The target is a DUF1990 domain-containing protein from Acidobacteriota: MFRFLKPSAAAIETTIAAARSLPASTPALLTLLDGPIAPQPPRGFVHDVRCTELGRGREIFERARTALSAWVPFDLGWVRVANPDVPVRAGSIVAVQAHTLGLWSLNLSRITETVDTPQLFGFIYATTRLHVEMGRERFLLVYDPATESVTYLLEAISRPRHPLAMLGYPFARLMQHRFAIESHLRLRAVVNGE

The starting binder is a nanobody, numbered sequentially along its chain: QVQLVESGGGLVQAGGSLRLSCAASGRTFSRYDMGWFRQAQGKEREFVATIMRPASYTYYTNSVKGRFTISRDDATNTVYLQMNSLKPEDTAIYYCAAVRSDDGRLKKNPGEYDYWGQGTQVTVSS

All structures and binding effects described here are computed, and none has been measured.

## Variant 1: G104Q

G104Q is predicted to perform worse against the target than the baseline, meaning the best design so far. The binder's G104, in CDR3, hydrogen-bonds backbone to backbone with C51 on a target strand. Glycine may suit this close approach because it is small and flexible, but the glutamine variant has no reliable pose to confirm that.

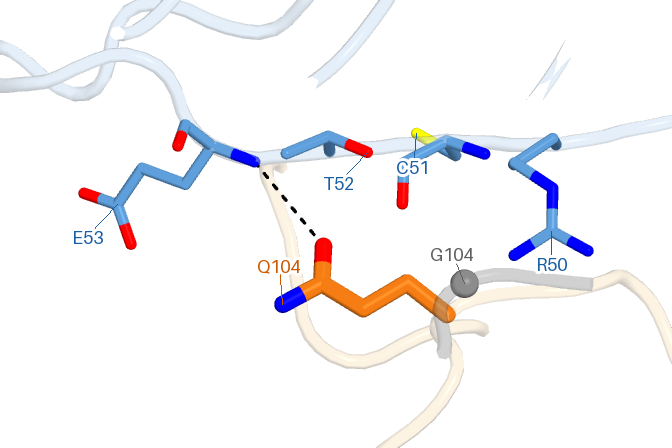
G104Q beside target R50, C51, T52 and E53, with the old side chain in gray, the new one in orange and target residues in blue. In every panel, a dashed line is a polar contact in that particular model; the description keeps to bonds found in a majority of the models.

## Variant 2: L106A

Following L106A, the modelled complex is much less stable. The binder's L106 pairs its backbone with target V49 and also packs against that residue. The variant cannot be placed confidently. Alanine offers the same backbone groups, so the likely loss is leucine's hydrophobic packing.

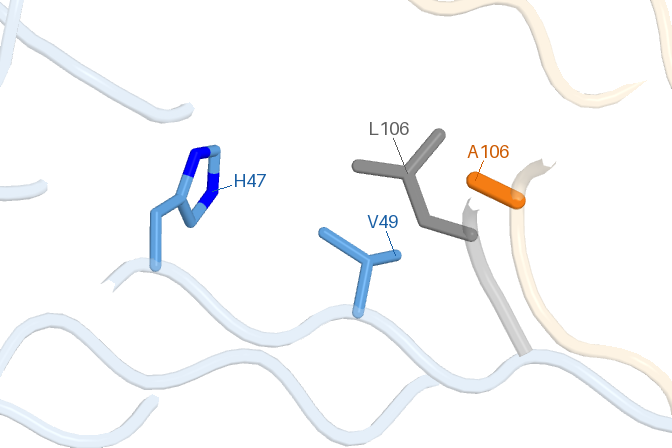
L106A with target H47 and V49.

## Variant 3: L106I

L106I leaves the binder's predicted hold far looser, again without a dependable pose. Isoleucine matches leucine in size and hydrophobicity but branches closer to the backbone. This suggests that shape matters for the fit against target V49.

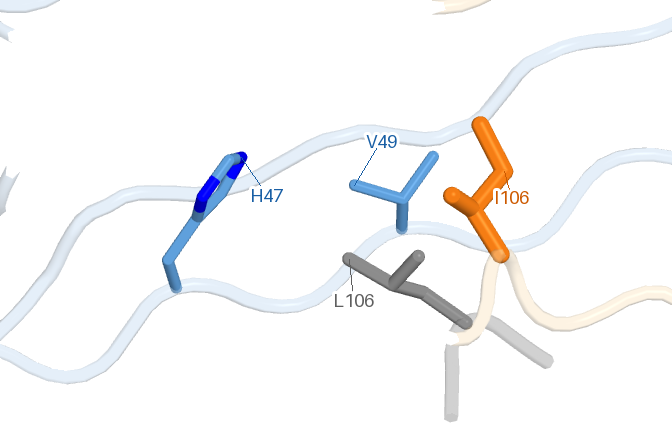
L106I with target H47 and V49.

## Variant 4: R105W

The R105W form is predicted to outperform the baseline. The binder's R105 lies against target R50, putting like charges close together. Tryptophan keeps contact with R50 and extends to target V49 and the helix residues H177, A180 and I181. Binder M52 also gains packing on target C51.

The benefit plausibly comes both from removing repulsion and from laying a broad ring across strand and helix. R105W is carried forward.

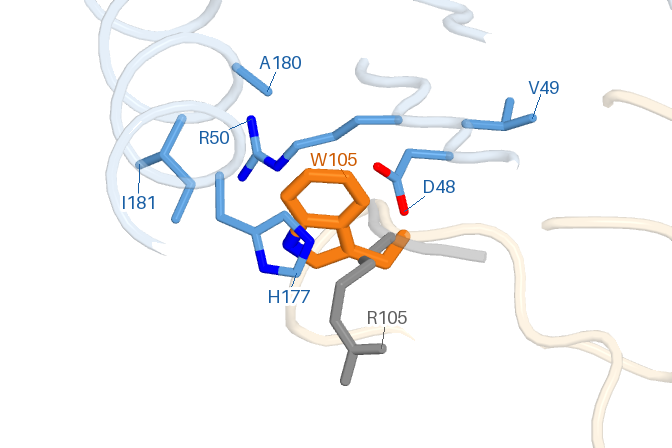
R105W among target V49, R50, H177, A180 and I181.

## Variant 5: Y59R, G104D

With Y59R and G104D, the computed complex is much less stable. In the baseline, the binder's Y59 in CDR2 rests on target P36 and H47, while G104 pairs with target C51. Both sites receive a charge, and without a trustworthy pose the loss cannot be divided between them.

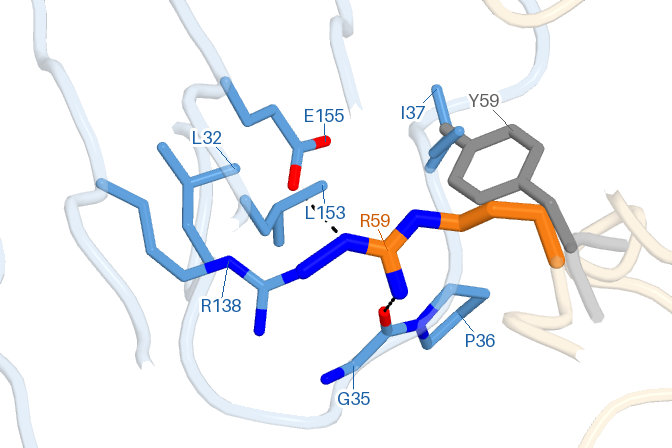
Y59R near target P36, I37, R138 and E155.

## Variant 6: Y59F, G104R, L106P

Y59F, G104R and L106P together loosen the predicted hold greatly, and no clear pose emerges. Phenylalanine keeps the ring at binder position 59, but arginine adds bulk beside target C51. Proline also lacks the backbone NH that position 106 could use to pair with target V49. Either CDR3 edit could account for the result, so it says little about Y59F.

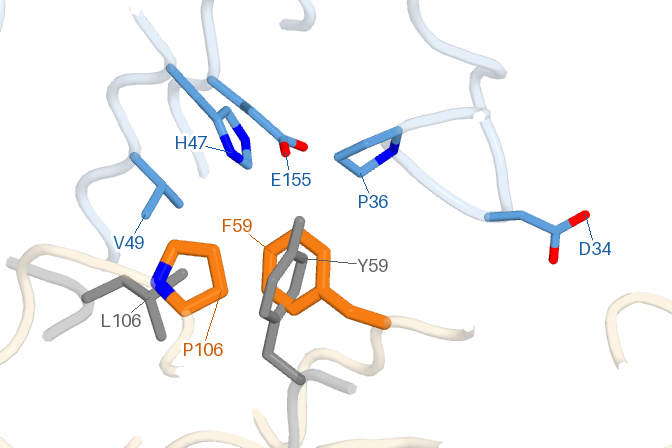
Y59F and L106P with target P36, H47 and V49.

## Variant 7: D102P, W105Y, K108R

The variant with D102P, W105Y and K108R is expected to perform worse than the baseline. Binder position 102 has no lasting target contact before or after, and R108 hydrogen-bonds to the backbone of target H47, the residue K108 already engages.

The binder's Y105 still packs on target R50 and H177 and adds hydrogen bonds to H177, but gives up V49, A180 and I181. That lost nonpolar cover is a plausible cause, although proline could also reshape the loop.

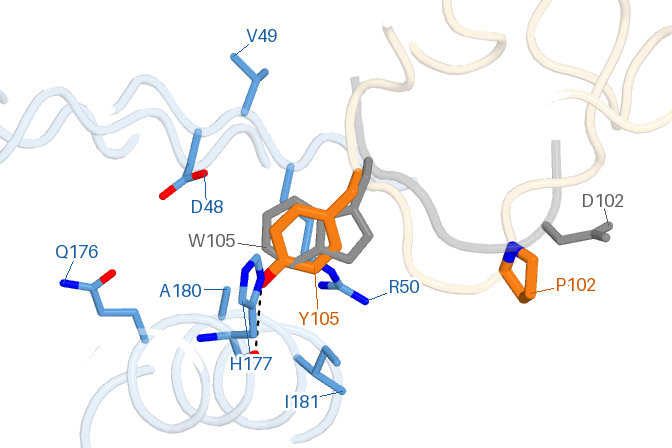
W105Y and D102P with target V49, R50, H177, A180 and I181.

## Variant 8: A55H, Y59I, G104W

After A55H, Y59I and G104W, the predicted complex is far less stable. The edits enlarge the binder's alanine against target T151, remove the ring against target P36 and H47, and put the largest side chain beside target C51. Crowding is possible, but the pose is too uncertain to show it.

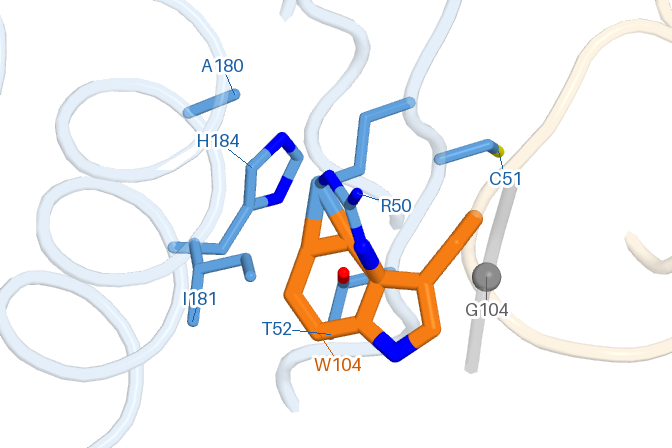
G104W with target R50, C51, T52, I181 and H184.

## Variant 9: Y57F, K108R

Y57F and K108R tighten the binder's predicted hold. In the baseline, the binder's Y57 in CDR2 packs only on target L153, whereas F57 also reaches target C51, L140 and V142. Losing the hydroxyl may let the ring settle into this hydrophobic patch. Binder R108 keeps the hydrogen bond to target H47.

Nearby, binder M52 shifts from target C51 to V49, Y59 adds target V49, and P54 adds target E53. The contacts point toward Y57F, but neither edit is tested alone. Both enter the baseline.

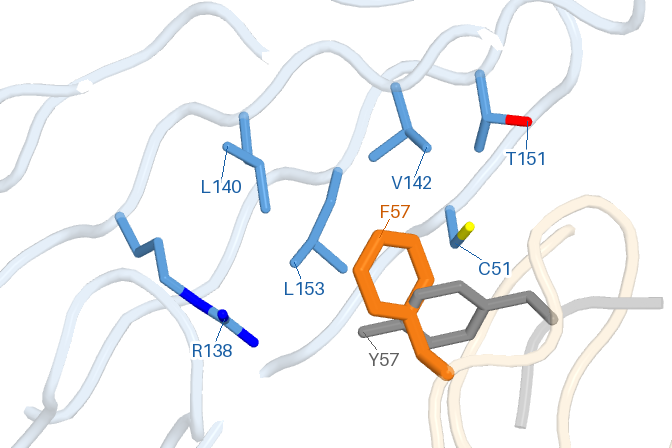
Y57F among target C51, L140, V142 and L153.

## Variant 10: A55S, D103Y, L106S

The form with A55S, D103Y and L106S is predicted to perform far worse and has no convincing pose. Polar serines replace the binder's A55, against target V142 and T151, and L106, against target V49. Tyrosine replaces D103, which makes a backbone hydrogen bond with target R50. The earlier L106 results make that site a suspect, though the others may contribute.

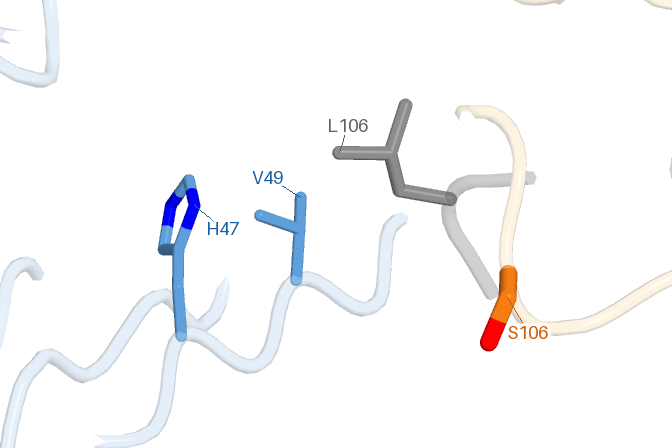
L106S, laid onto the earlier design's pose, with target H47 and V49.

## Variant 11: F57I, Y59N, L106R

Following F57I, Y59N and L106R, the modelled complex is much less stable. The binder loses the ring in the hydrophobic patch and the leucine on target V49. It also loses Y59, which now packs on target P36, H47, V49 and E155 and hydrogen-bonds to R138 and E155. The variant's pose is unresolved, so no single cause stands out.

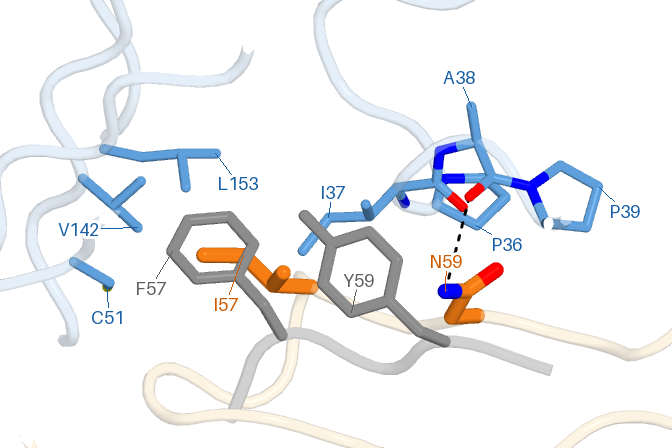
F57I and Y59N with target P36, I37, C51, V142 and L153.

## Variant 12: F57M, Y59I, G104D

F57M, Y59I and G104D leave the expected hold far looser. Binder M57 packs on target I37, C51 and V142 but misses L140 and L153. Binder I59 touches only target I37, without tyrosine's hydrogen bonds. Binder P54 loses target T52 and T151, and M52 moves from target V49 to C51.

The binder's D104 keeps the backbone pairing with target C51, packs on R50 through T52 and hydrogen-bonds to T52. A side chain can therefore fit here, but its added contacts do not rescue this combination.

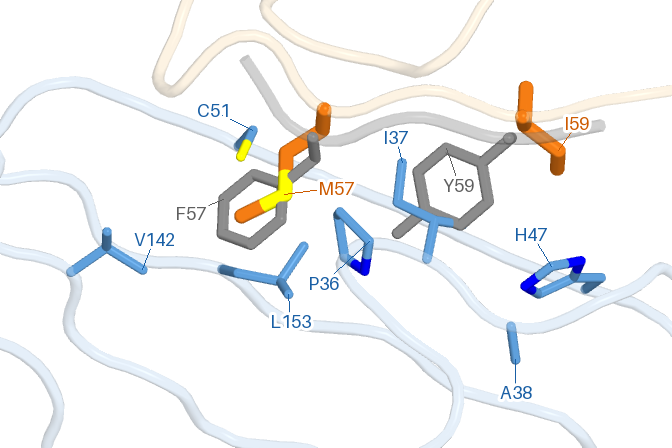
F57M and Y59I with target I37, H47, C51, V142 and L153.

## Variant 13: F57M

F57M alone is predicted to perform worse than the baseline. Methionine only grazes target C51, R138 and L153, and binder M52 loses target V49. A flexible hydrophobic chain apparently fills the patch less well than phenylalanine's flat, rigid ring.

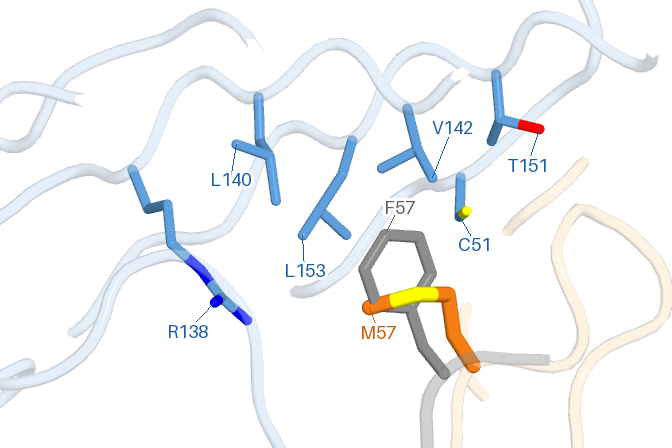
F57M with target C51, R138, L140, V142 and L153.

## Variant 14: D103W, G104D

With D103W and G104D, the computed complex is far less stable. Binder W103 packs on target T52 but loses the backbone hydrogen bond with R50, while D104 stays paired with target C51. Elsewhere, binder Y59 and L106 gain target I37, but M52 and Y59 lose target V49 and F57 loses target L140. The CDR3 edits seem to shift how CDR2 sits as well.

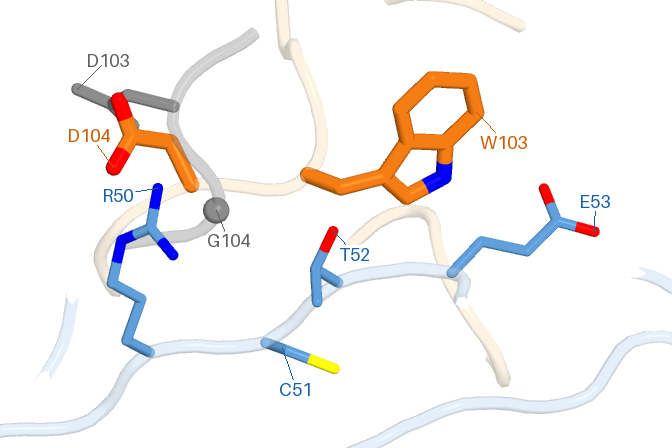
G104D and D103W along target R50, C51, T52 and E53.

## Variant 15: D103L

D103L loosens the predicted hold. The backbone hydrogen bond with target R50 survives, so the contacts do not explain the drop. The binder's aspartate may offer a favorable charge near that arginine, or help shape the loop.

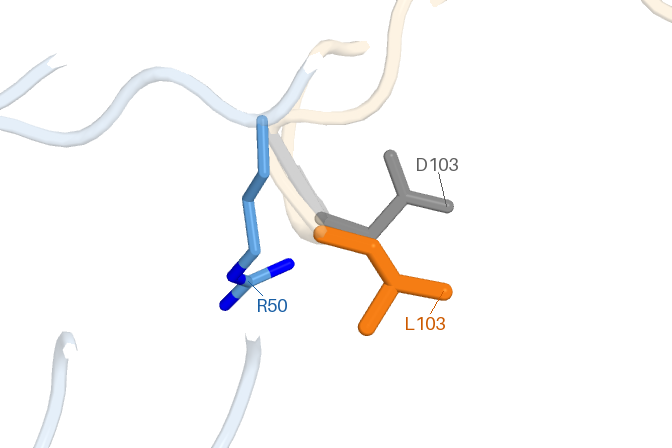
D103L beside target R50.

## Variant 16: P54A, S56N, D102E

The form with P54A, S56N and D102E is predicted to perform better than the baseline. The binder's P54 packs on target C51, T52, E53 and T151, while alanine keeps only C51. Binder positions 56 and 102 have no persistent target contact in either form.

Around these sites, binder T58 gains a backbone-to-backbone hydrogen bond with target I37, and F57 gains packing on I37. Binder M52 moves from target V49 to C51, and Y59 loses target V49 and its bond to E155. Removing proline may free CDR2 to meet the target loop, though no edit is isolated. All three are kept.

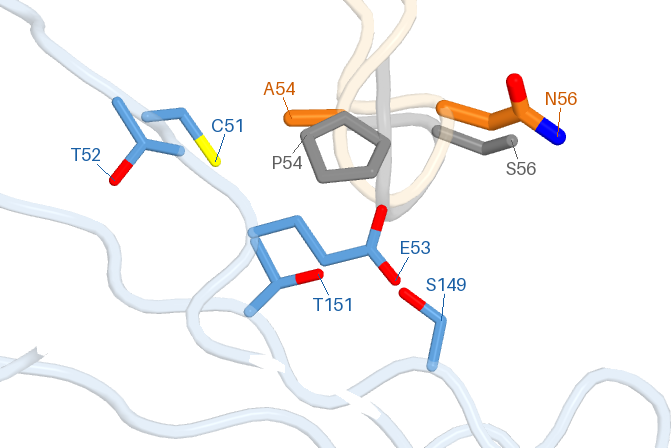
P54A and S56N with target C51, T52, E53 and T151.

## Variant 17: R31D, A54P, W105Y

Following R31D, A54P and W105Y, the predicted complex is much less stable. Binder position 31, in CDR1, makes no steady target contact either way. Binder Y105 only brushes target V49 and R50, losing the helix.

Proline restores the earlier contacts at binder position 54, and those of M52 and Y59 return. However, binder T58 loses its bond to target I37, and F57 loses target I37 and V142. This supports a link between position 54 and the seating of CDR2, but W105Y may explain much of the decline.

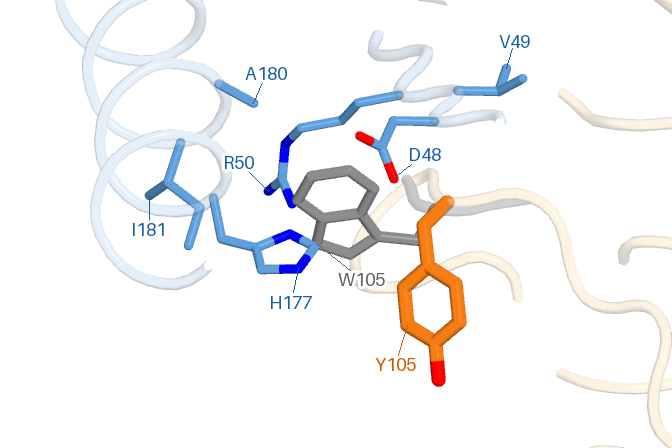
W105Y with target V49, R50, H177, A180 and I181.

## What the target favors

The best design is variant 16, which carries P54A, S56N, Y57F, D102E, R105W and K108R and is predicted to bind far better than the start, with a confidently modelled interface: QVQLVESGGGLVQAGGSLRLSCAASGRTFSRYDMGWFRQAQGKEREFVATIMRAANFTYYTNSVKGRFTISRDDATNTVYLQMNSLKPEDTAIYYCAAVRSEDGWLKRNPGEYDYWGQGTQVTVSS

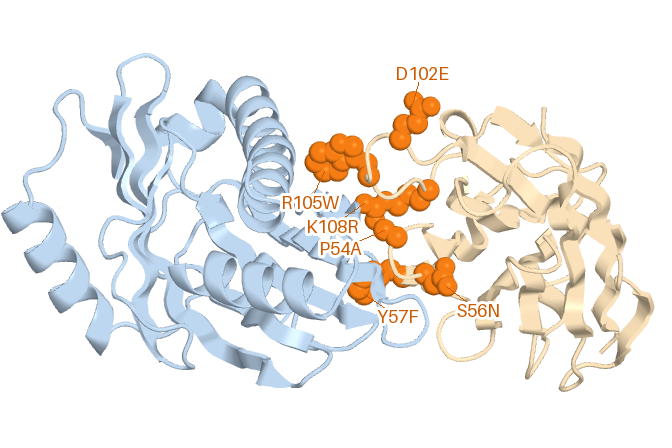
The whole final complex, with the target in pale blue, the binder in pale orange and side chains that differ from the start as orange spheres.

The predictions favor a CDR3 that pairs with the target's strand at V49 to C51. That means aspartate at binder position 103, glycine at 104 and leucine at 106, with tryptophan at 105 spanning the strand and the helix at H177, A180 and I181. Binder R108 hydrogen-bonds to target H47, although its advantage over lysine is not established.

In CDR2, they favor phenylalanine at 57 against target I37, C51, L140, V142 and L153. The best design also has small alanines at 54 and 55, a salt bridge from binder R53 to target E53, and the T58 backbone paired with target I37. Binder Y59, helped by framework N62 and K65, covers the target loop from I37 to Q40.

The models argue against a positive charge at binder position 105, a smaller or differently branched residue at 106, leucine at 103 and methionine at 57. Every replacement of G104 also fares worse, as does every variant that replaces Y59 or W105, though most of that evidence comes from combined edits.